# Reading a Nanobody Interface: Lecture Notes on a TonB Binder

## The starting design and how it sat

The target was the energy transducer TonB from Comamonadaceae, a protein that helps Gram-negative bacteria power transport across their outer membrane. The chain used may be only one domain of it.

Target sequence: MVAAPSAAETPQDYKQDAARHLYAAYAPLVRKGKLEPLLYGVAIVETELDVDGKVLGVQILRPPAAPEVGPWIVRMIQAASPLPAPARMGPGRFTEIWLVERAGTFQLDTLSEGQN

The binder was a nanobody of 115 residues, numbered here sequentially along the chain rather than by an antibody scheme.

Starting binder sequence: QVQLVESGGALVQPGGSLRLSCAASGFTISNSLTRWYRQAPGKEREWVAGMFDPVGFISYEDSVKGRFTISRDDARNTVYLQMNSLKPEDTAVYYCNVKDKGDYWGQGTQVTVSS

Modelled complex:
Amino acid sequence: MVAAPSAAETPQDYKQDAARHLYAAYAPLVRKGKLEPLLYGVAIVETELDVDGKVLGVQILRPPAAPEVGPWIVRMIQAASPLPAPARMGPGRFTEIWLVERAGTFQLDTLSEGQN
Amino acid sequence: QVQLVESGGALVQPGGSLRLSCAASGFTISNSLTRWYRQAPGKEREWVAGMFDPVGFISYEDSVKGRFTISRDDARNTVYLQMNSLKPEDTAVYYCNVKDKGDYWGQGTQVTVSS
């Protein structure tokens, strides 16, 4: 389902809308509550969008220790395209930190509930 | 109502093979995170393998990589765990887990690897 355009006027607020979109798309994978003490991977990811929220590119700025985690994240972001259109900010890039657990669940730093 | 029923557990010799099945009813597994866990006597339940399609997520606990394969049959709404080169340390009750809106577990099936 195509997400409604974002009303965000700042990059920080836009990250909230993008993170909620990803949580809706991947609800079974979202870790509820605090993350486990030992994460499988932590990645810093940059996503480029056009004016309609189509994902133009995904780059791993800081790779996770576990090599299979990066490709998962890239596929997850691409498959969730389009993200909410950045209607007030226009096309651009944003970054997000992905916090991935061994059993396949994750949280995004923007919506993180902490770690045990 | 959601039900998960595991089957296929047996007594086998070291080096043997088994295929475990987890038949699901009440929901469609193709859009769920499906996982296998195991619990040996006196130990905590541990994650073994997981699968989430459509993004191609498949992952294994280190001690089973190369020996176990998770798969599914969408027509039968069933998840499988193919277990090869079984070792005595694989002895455990194996549980199917499905995460959707809820977190569902089957009753378990016993695998015993012994001479």

No laboratory measurement stands behind these notes: the structures were computed, and each effect was called from how a structure prediction model rated the interface.

In the starting model, the binder's Leu33 and Arg35 (CDR1) lay against the target's Leu29 and Ala103 respectively. In CDR2, Phe52 covered target Tyr26, Pro28 and Leu29; Val55 met Tyr26 and Met76, its backbone hydrogen-bonding to Arg75; and Phe57 rested on Trp72 and Gly104. Framework Trp47 touched Arg102 and Ala103. From CDR3, the Lys99 side chain hydrogen-bonded to the backbone of target Pro28 and Val30. The surface was thus largely nonpolar, with basic residues around it.

Each mutant below was built on the parent sequence, meaning the best design so far.

## Mutant 1: Phe52Val and Val55Trp

Where Phe52Val and Val55Trp were made together, the binder's predicted affinity slipped, so the parent sequence stayed as it was. Both sites are in CDR2. Phe52 had covered target Tyr26, Pro28 and Leu29, and Val55 had met Tyr26 and Met76. The mutant's pose was too uncertain to show what replaced those contacts. Valine offers less nonpolar surface than phenylalanine, which may have hurt, but the pair cannot be separated.

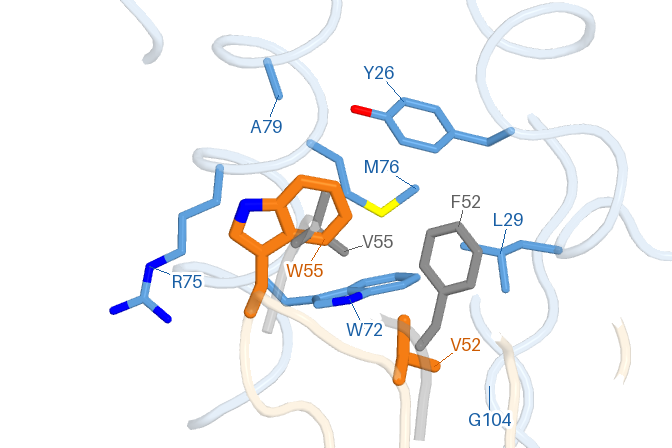
Phe52Val and Val55Trp near target Tyr26, Leu29, Trp72 and Met76, with old side chains gray, new ones orange and target residues blue. These views use one predicted model apiece and draw its polar contacts as dashes; the text counts only contacts that most of the models share.

## Mutant 2: Phe57Trp and Asp100Thr

With Phe57Trp and Asp100Thr, the binder was predicted to rank above the parent sequence, and it became the new parent. In CDR2, Phe57 had rested on target Trp72 and Gly104; Trp57 kept both and added Ala103. Nearby, binder Ser59 gained a hydrogen bond to target Arg102. Residue 100, in CDR3, only grazed target Pro28 before and after. The larger aromatic surface of tryptophan may have helped, though this mutant alone could not rule out a contribution from Thr100.

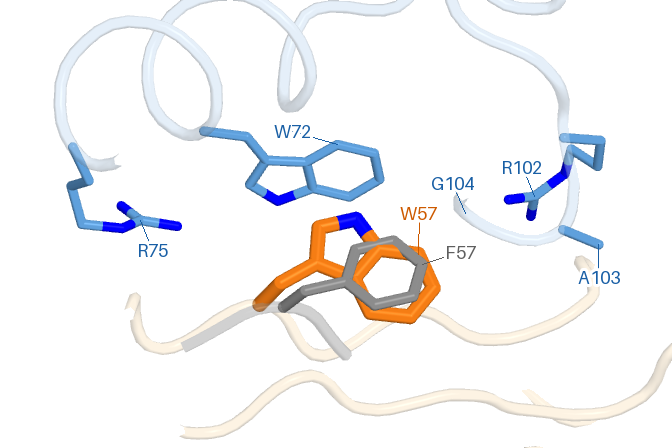
Phe57Trp beside target Trp72, Arg102, Ala103 and Gly104.

## Mutant 3: Leu33His

The binder with Leu33His was expected to bind the target far less avidly than the parent sequence, which was retained. Leu33, in CDR1, had been in nonpolar contact with target Leu29. No trustworthy placement emerged for His33. A plausible reason is polarity: histidine is a poorer partner than leucine for a purely nonpolar side chain.

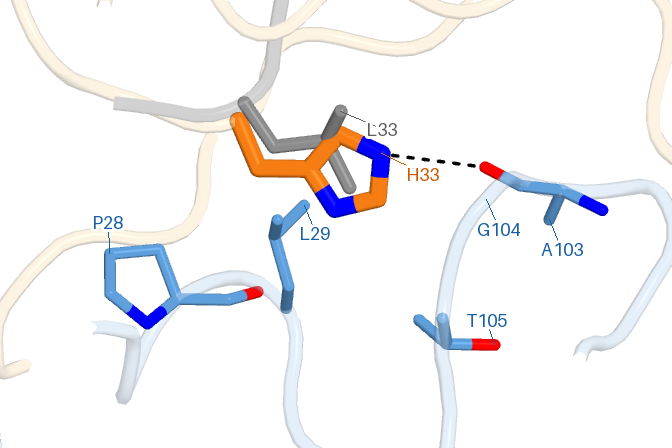
Leu33His near target Pro28, Leu29, Ala103 and Gly104.

## Mutant 4: Lys101Gln

It was the Lys101Gln mutant that came next, and its modelled binding was stronger than that of the parent sequence, so the replacement was carried forward. Lys101, in CDR3, had made no steady contact with the target; Gln101 made a marginal one with target Lys32. Removing a positive charge close to a target lysine probably eased repulsion.

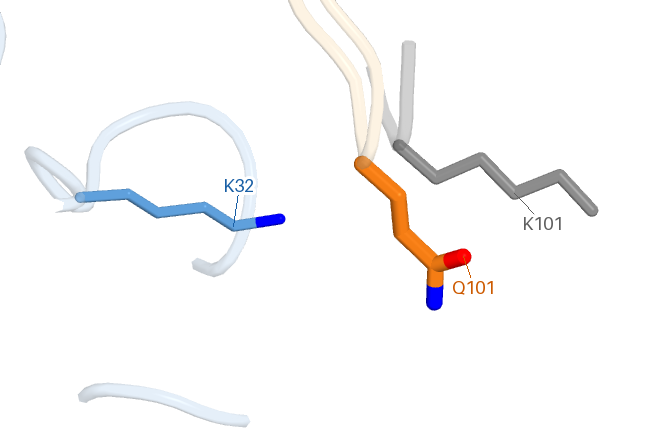
Lys101Gln beside target Lys32.

## Mutant 5: Trp57Phe

The Trp57Phe mutant was predicted to leave the binder less able to bind the target, and Trp57 was kept. Phe57 still met target Trp72 and Gly104 but not Ala103. Elsewhere in the binder, Ser59 lost its hydrogen bond to Arg102, Lys99 its contact with Thr105, and Val55 exchanged Tyr26 for Trp72. Because this mutant isolated position 57, it suggests that tryptophan contributed to the gain in mutant 2. Which of the lost contacts mattered most is unclear.

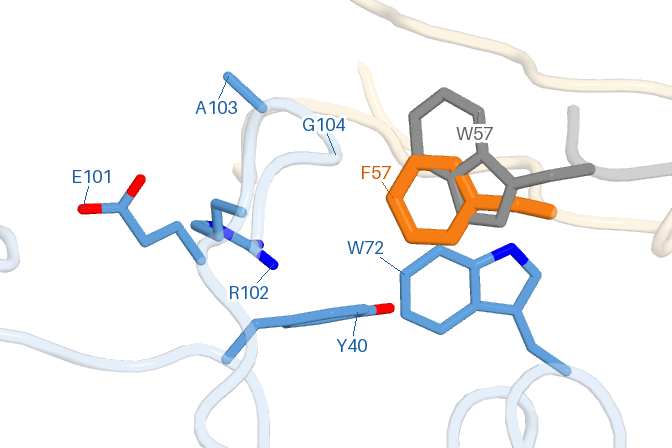
Trp57Phe near target Trp72, Arg102, Ala103 and Gly104.

## Mutant 6: Leu33Gly

It seemed, by prediction, that the Leu33Gly mutant bound the target far less strongly than the parent sequence, which again stood. Leu33 had covered target Leu29; the pose with Gly33 could not be relied on. Glycine has no side chain with which to fill that nonpolar contact, a likely reason for the large drop.

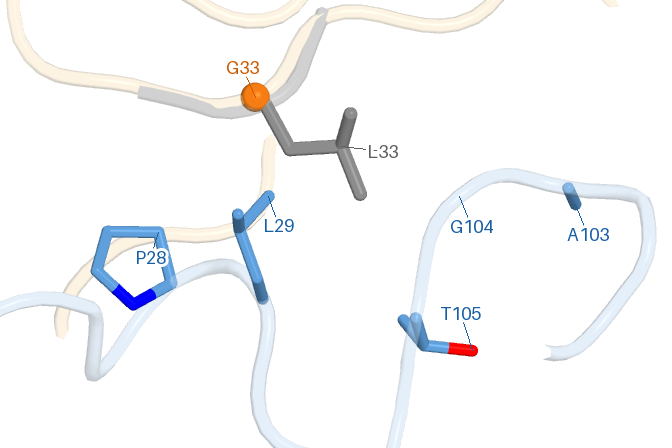
Leu33Gly laid onto the earlier design's pose, near target Pro28, Leu29, Ala103 and Gly104.

## Mutant 7: Trp57Met

Where Trp57Met was made, the binder's predicted affinity was roughly preserved; with no gain, the parent sequence kept Trp57. Met57 stayed on target Trp72 and Gly104, but contact with Ala103 was lost, as was binder Ser59's hydrogen bond to Arg102. Mutant 5 lost these too, yet was rated worse, so the listed contacts do not fully explain the difference. Methionine's long, nonpolar side chain at least appears compatible with this patch.

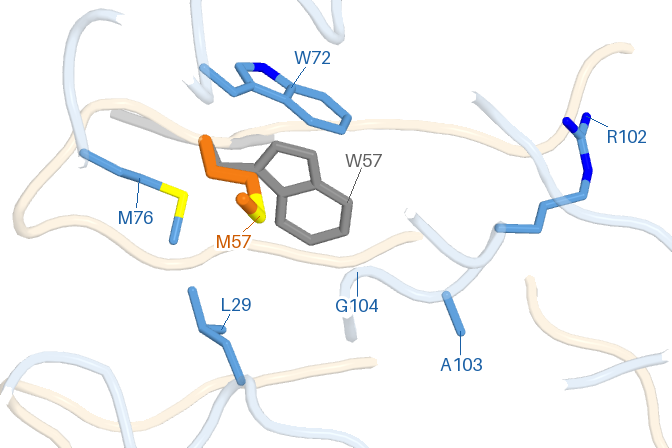
Trp57Met near target Trp72, Met76, Ala103 and Gly104.

## Mutant 8: Asn31Ile, Leu33Asn and Arg35Phe

With Asn31Ile, Leu33Asn and Arg35Phe, the binder was predicted to rank well below the parent sequence, which was retained. All three sites are in CDR1. Asn31 had lightly touched target Pro28, Leu33 had covered Leu29, and Arg35 had both lain against Ala103 and hydrogen-bonded to its backbone through its side chain. None of the new contacts could be placed reliably. Phenylalanine cannot make a side-chain hydrogen bond like arginine's, and asparagine is more polar than leucine, but blame cannot be divided among the three.

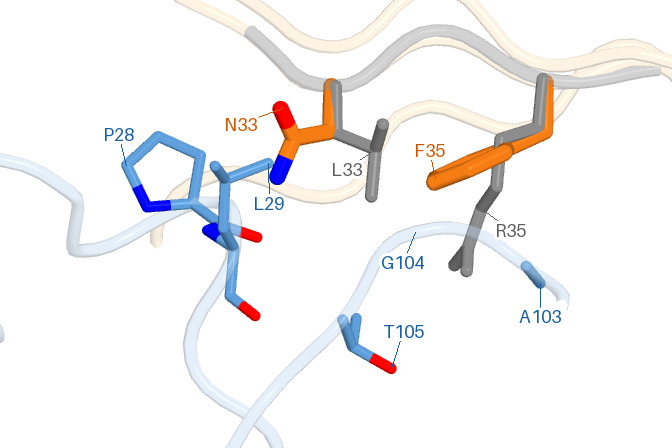
Leu33Asn and Arg35Phe laid onto the earlier design's pose, near target Leu29, Ala103 and Gly104.

## Mutant 9: Trp57Asp

The binder with Trp57Asp was expected to bind the target far less avidly than the parent sequence, so Trp57 remained. It had been resting on target Trp72, Ala103 and Gly104, and the model gave no dependable position for Asp57. A short, charged side chain is probably a poor substitute on this mainly nonpolar patch, where phenylalanine and methionine had at least kept contact.

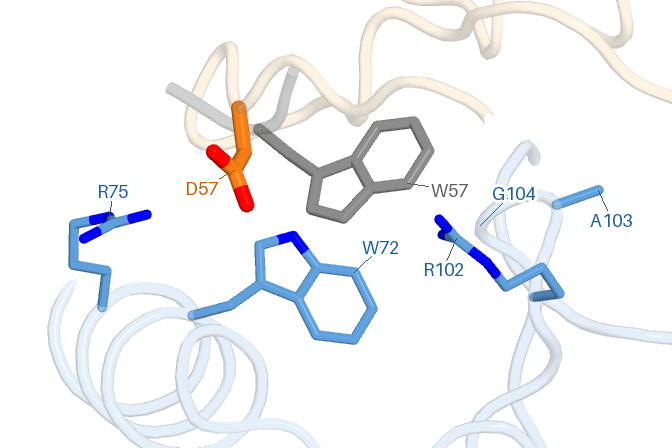
Trp57Asp laid onto the earlier design's pose, near target Trp72, Arg102, Ala103 and Gly104.

## Mutant 10: Phe52Leu and Ser59Thr

It was the pair Phe52Leu and Ser59Thr that was assessed here, and its modelled binding was much weaker than that of the parent sequence, which did not change. In CDR2, Phe52 had covered target Tyr26, Pro28 and Leu29, while Ser59 had hydrogen-bonded to Arg102. Neither new residue settled into a credible pose. Loss of the aromatic ring at 52 may have contributed, but Ser59Thr was not tested separately.

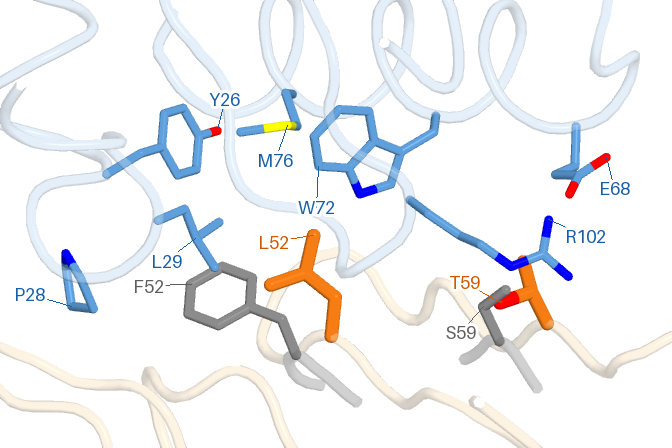
Phe52Leu and Ser59Thr near target Tyr26, Pro28, Leu29 and Arg102.

## Mutant 11: Ser32Asn

The Ser32Asn mutant was predicted to leave the binder less able to bind the target, and Ser32 was kept. This CDR1 residue made only slight contact with target Pro28 in either form. Further off, binder Leu33 gained contact with Gly104, while Ser59 lost its hydrogen bond to Arg102. That same loss accompanied Trp57Met without a clear penalty, so the contacts leave this result largely unexplained.

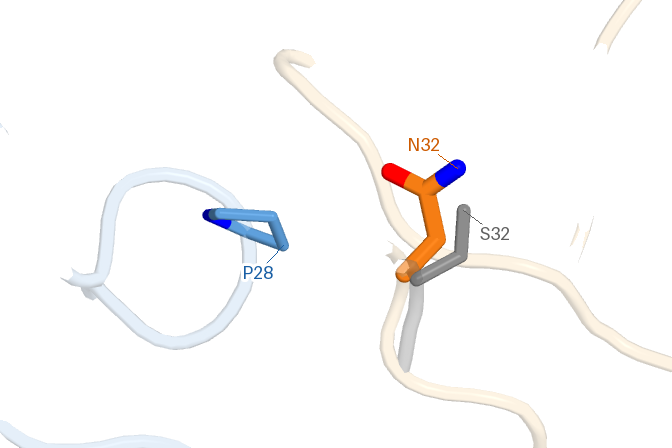
Ser32Asn beside target Pro28.

## Mutant 12: Val55Pro and Ser59Leu

It seemed, by prediction, that the mutant with Val55Pro and Ser59Leu bound the target less strongly than the parent sequence, which was retained. Pro55 kept the backbone hydrogen bond to target Arg75 and touched Arg75 and Met76, but left Tyr26. Leu59 gave up the hydrogen bond to Arg102 and met Tyr40 instead. There were gains too, including a salt bridge between binder Lys65 and target Glu68. The tally of contacts therefore does not account for the result, nor can the two replacements be told apart.

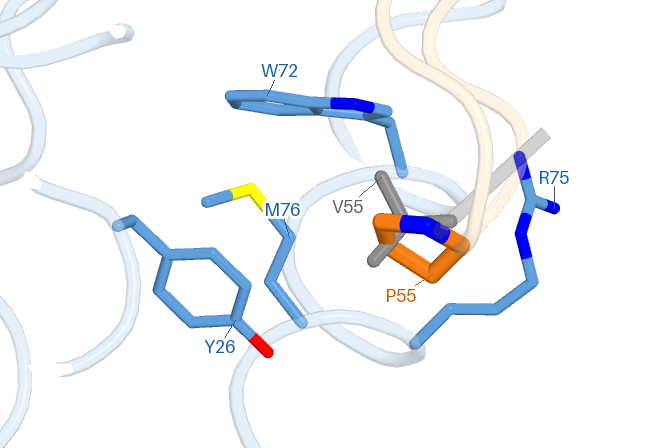
Val55Pro near target Tyr26, Trp72, Arg75 and Met76.

## Mutant 13: Lys99Ile

Where Lys99Ile was made, the binder's predicted affinity slipped a long way, and Lys99 stayed. In CDR3, its side chain had hydrogen-bonded to the backbone of target Pro28 and Val30 while touching Pro28 and Thr105. Ile99 had no reliable pose. Its side chain cannot form hydrogen bonds, which probably explains much of the loss.

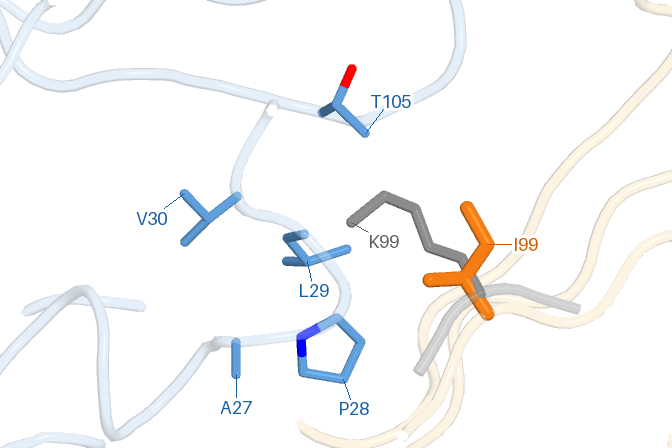
Lys99Ile near target Pro28, Leu29, Val30 and Thr105.

## Mutant 14: Val55Ile

With Val55Ile, the binder was predicted to rank above the parent sequence, and it became the new parent. Val55 had met target Tyr26 and Met76; Ile55 met Trp72 and Met76, with the backbone hydrogen bond to Arg75 intact. Isoleucine's slightly larger nonpolar side chain may suit this spot better.

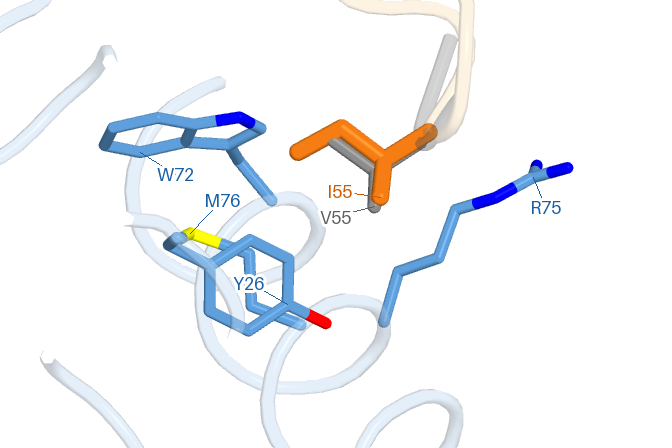
Val55Ile near target Tyr26, Trp72, Arg75 and Met76.

## Mutant 15: Ser30Lys, Lys99Arg and Gly102Asp

The binder with Ser30Lys, Lys99Arg and Gly102Asp was expected to bind the target more avidly than the parent sequence, and all three replacements were carried forward. Residue 30, in CDR1, had no steady target contact before or after. In CDR3, Arg99 kept the side-chain hydrogen bonds to the backbone of target Pro28 and Val30. Asp102 formed a salt bridge with target Lys32, where Gly102 had made no steady contact. That opposite-charge pairing is a reasonable source of the gain, but the shares remain unknown.

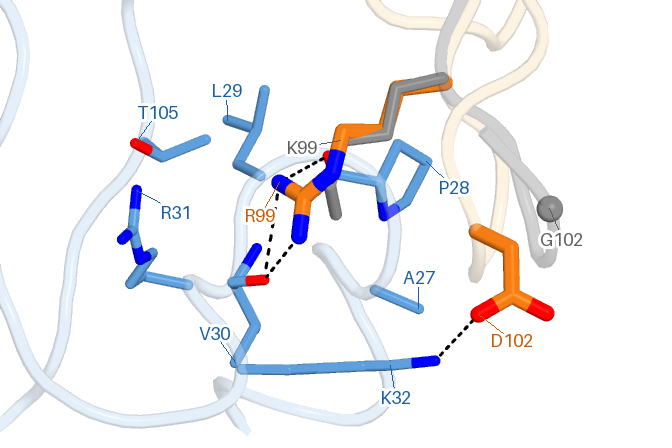
Lys99Arg and Gly102Asp near target Pro28, Val30, Lys32 and Thr105.

## Mutant 16: Thr34Leu

It was the Thr34Leu mutant that was assessed last, and its modelled binding was stronger than that of the parent sequence, so it was adopted. Residue 34, in CDR1, had no steady target contact in either form. The interface offers no explanation for the gain.

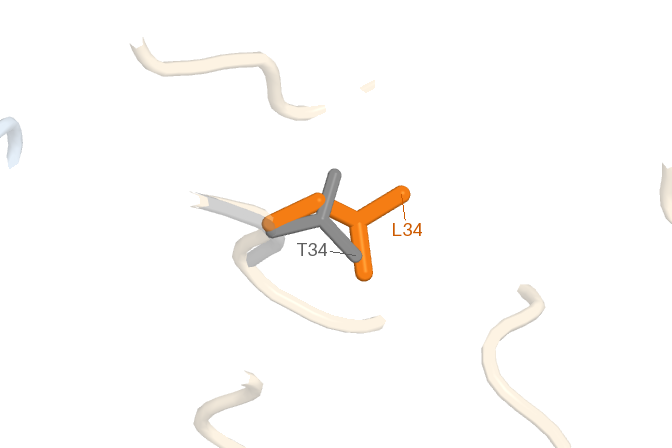
Thr34Leu, with no target residue close enough to be drawn.

## The final design and what this target wants

The mutant 16 sequence was the overall best, predicted to be far better than the starting design, with a confidently modelled interface.

Final binder sequence: QVQLVESGGALVQPGGSLRLSCAASGFTIKNSLLRWYRQAPGKEREWVAGMFDPIGWISYEDSVKGRFTISRDDARNTVYLQMNSLKPEDTAVYYCNVRTQDDYWGQGTQVTVSS

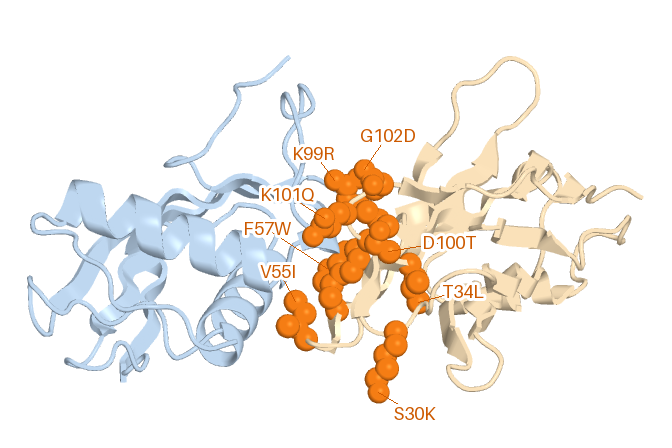
The whole final complex, with the target pale blue, the binder pale orange, and side chains that differ from the start shown as orange spheres.

The predictions favored a nonpolar core with polar and charged contacts around it. At binder position 33, leucine against target Leu29 looked hard to replace: histidine and glycine each fared far worse, as did a triple mutant containing asparagine. Position 52 appeared to want phenylalanine over target Tyr26, Pro28 and Leu29, though its replacements were only tested alongside others.

Position 57, facing target Trp72 and Gly104, favored a large nonpolar side chain. Tryptophan was predicted to be better than phenylalanine and about level with methionine, while aspartate was strongly disfavored. At 55, isoleucine was preferred to valine; proline and tryptophan appeared only in weaker pairs.

Around that core, position 99 needed a side chain able to hydrogen-bond to the target backbone at Pro28 and Val30. Lysine and arginine both did so; isoleucine is best avoided. Near target Lys32, the predictions favored losing the binder's positive charge at 101, and perhaps adding a negative one at 102. Arg35 and Ser59 also made polar contacts worth keeping, although neither was tested alone. Ser32 was preferred to asparagine, and Leu34 to threonine, for reasons the contacts do not reveal.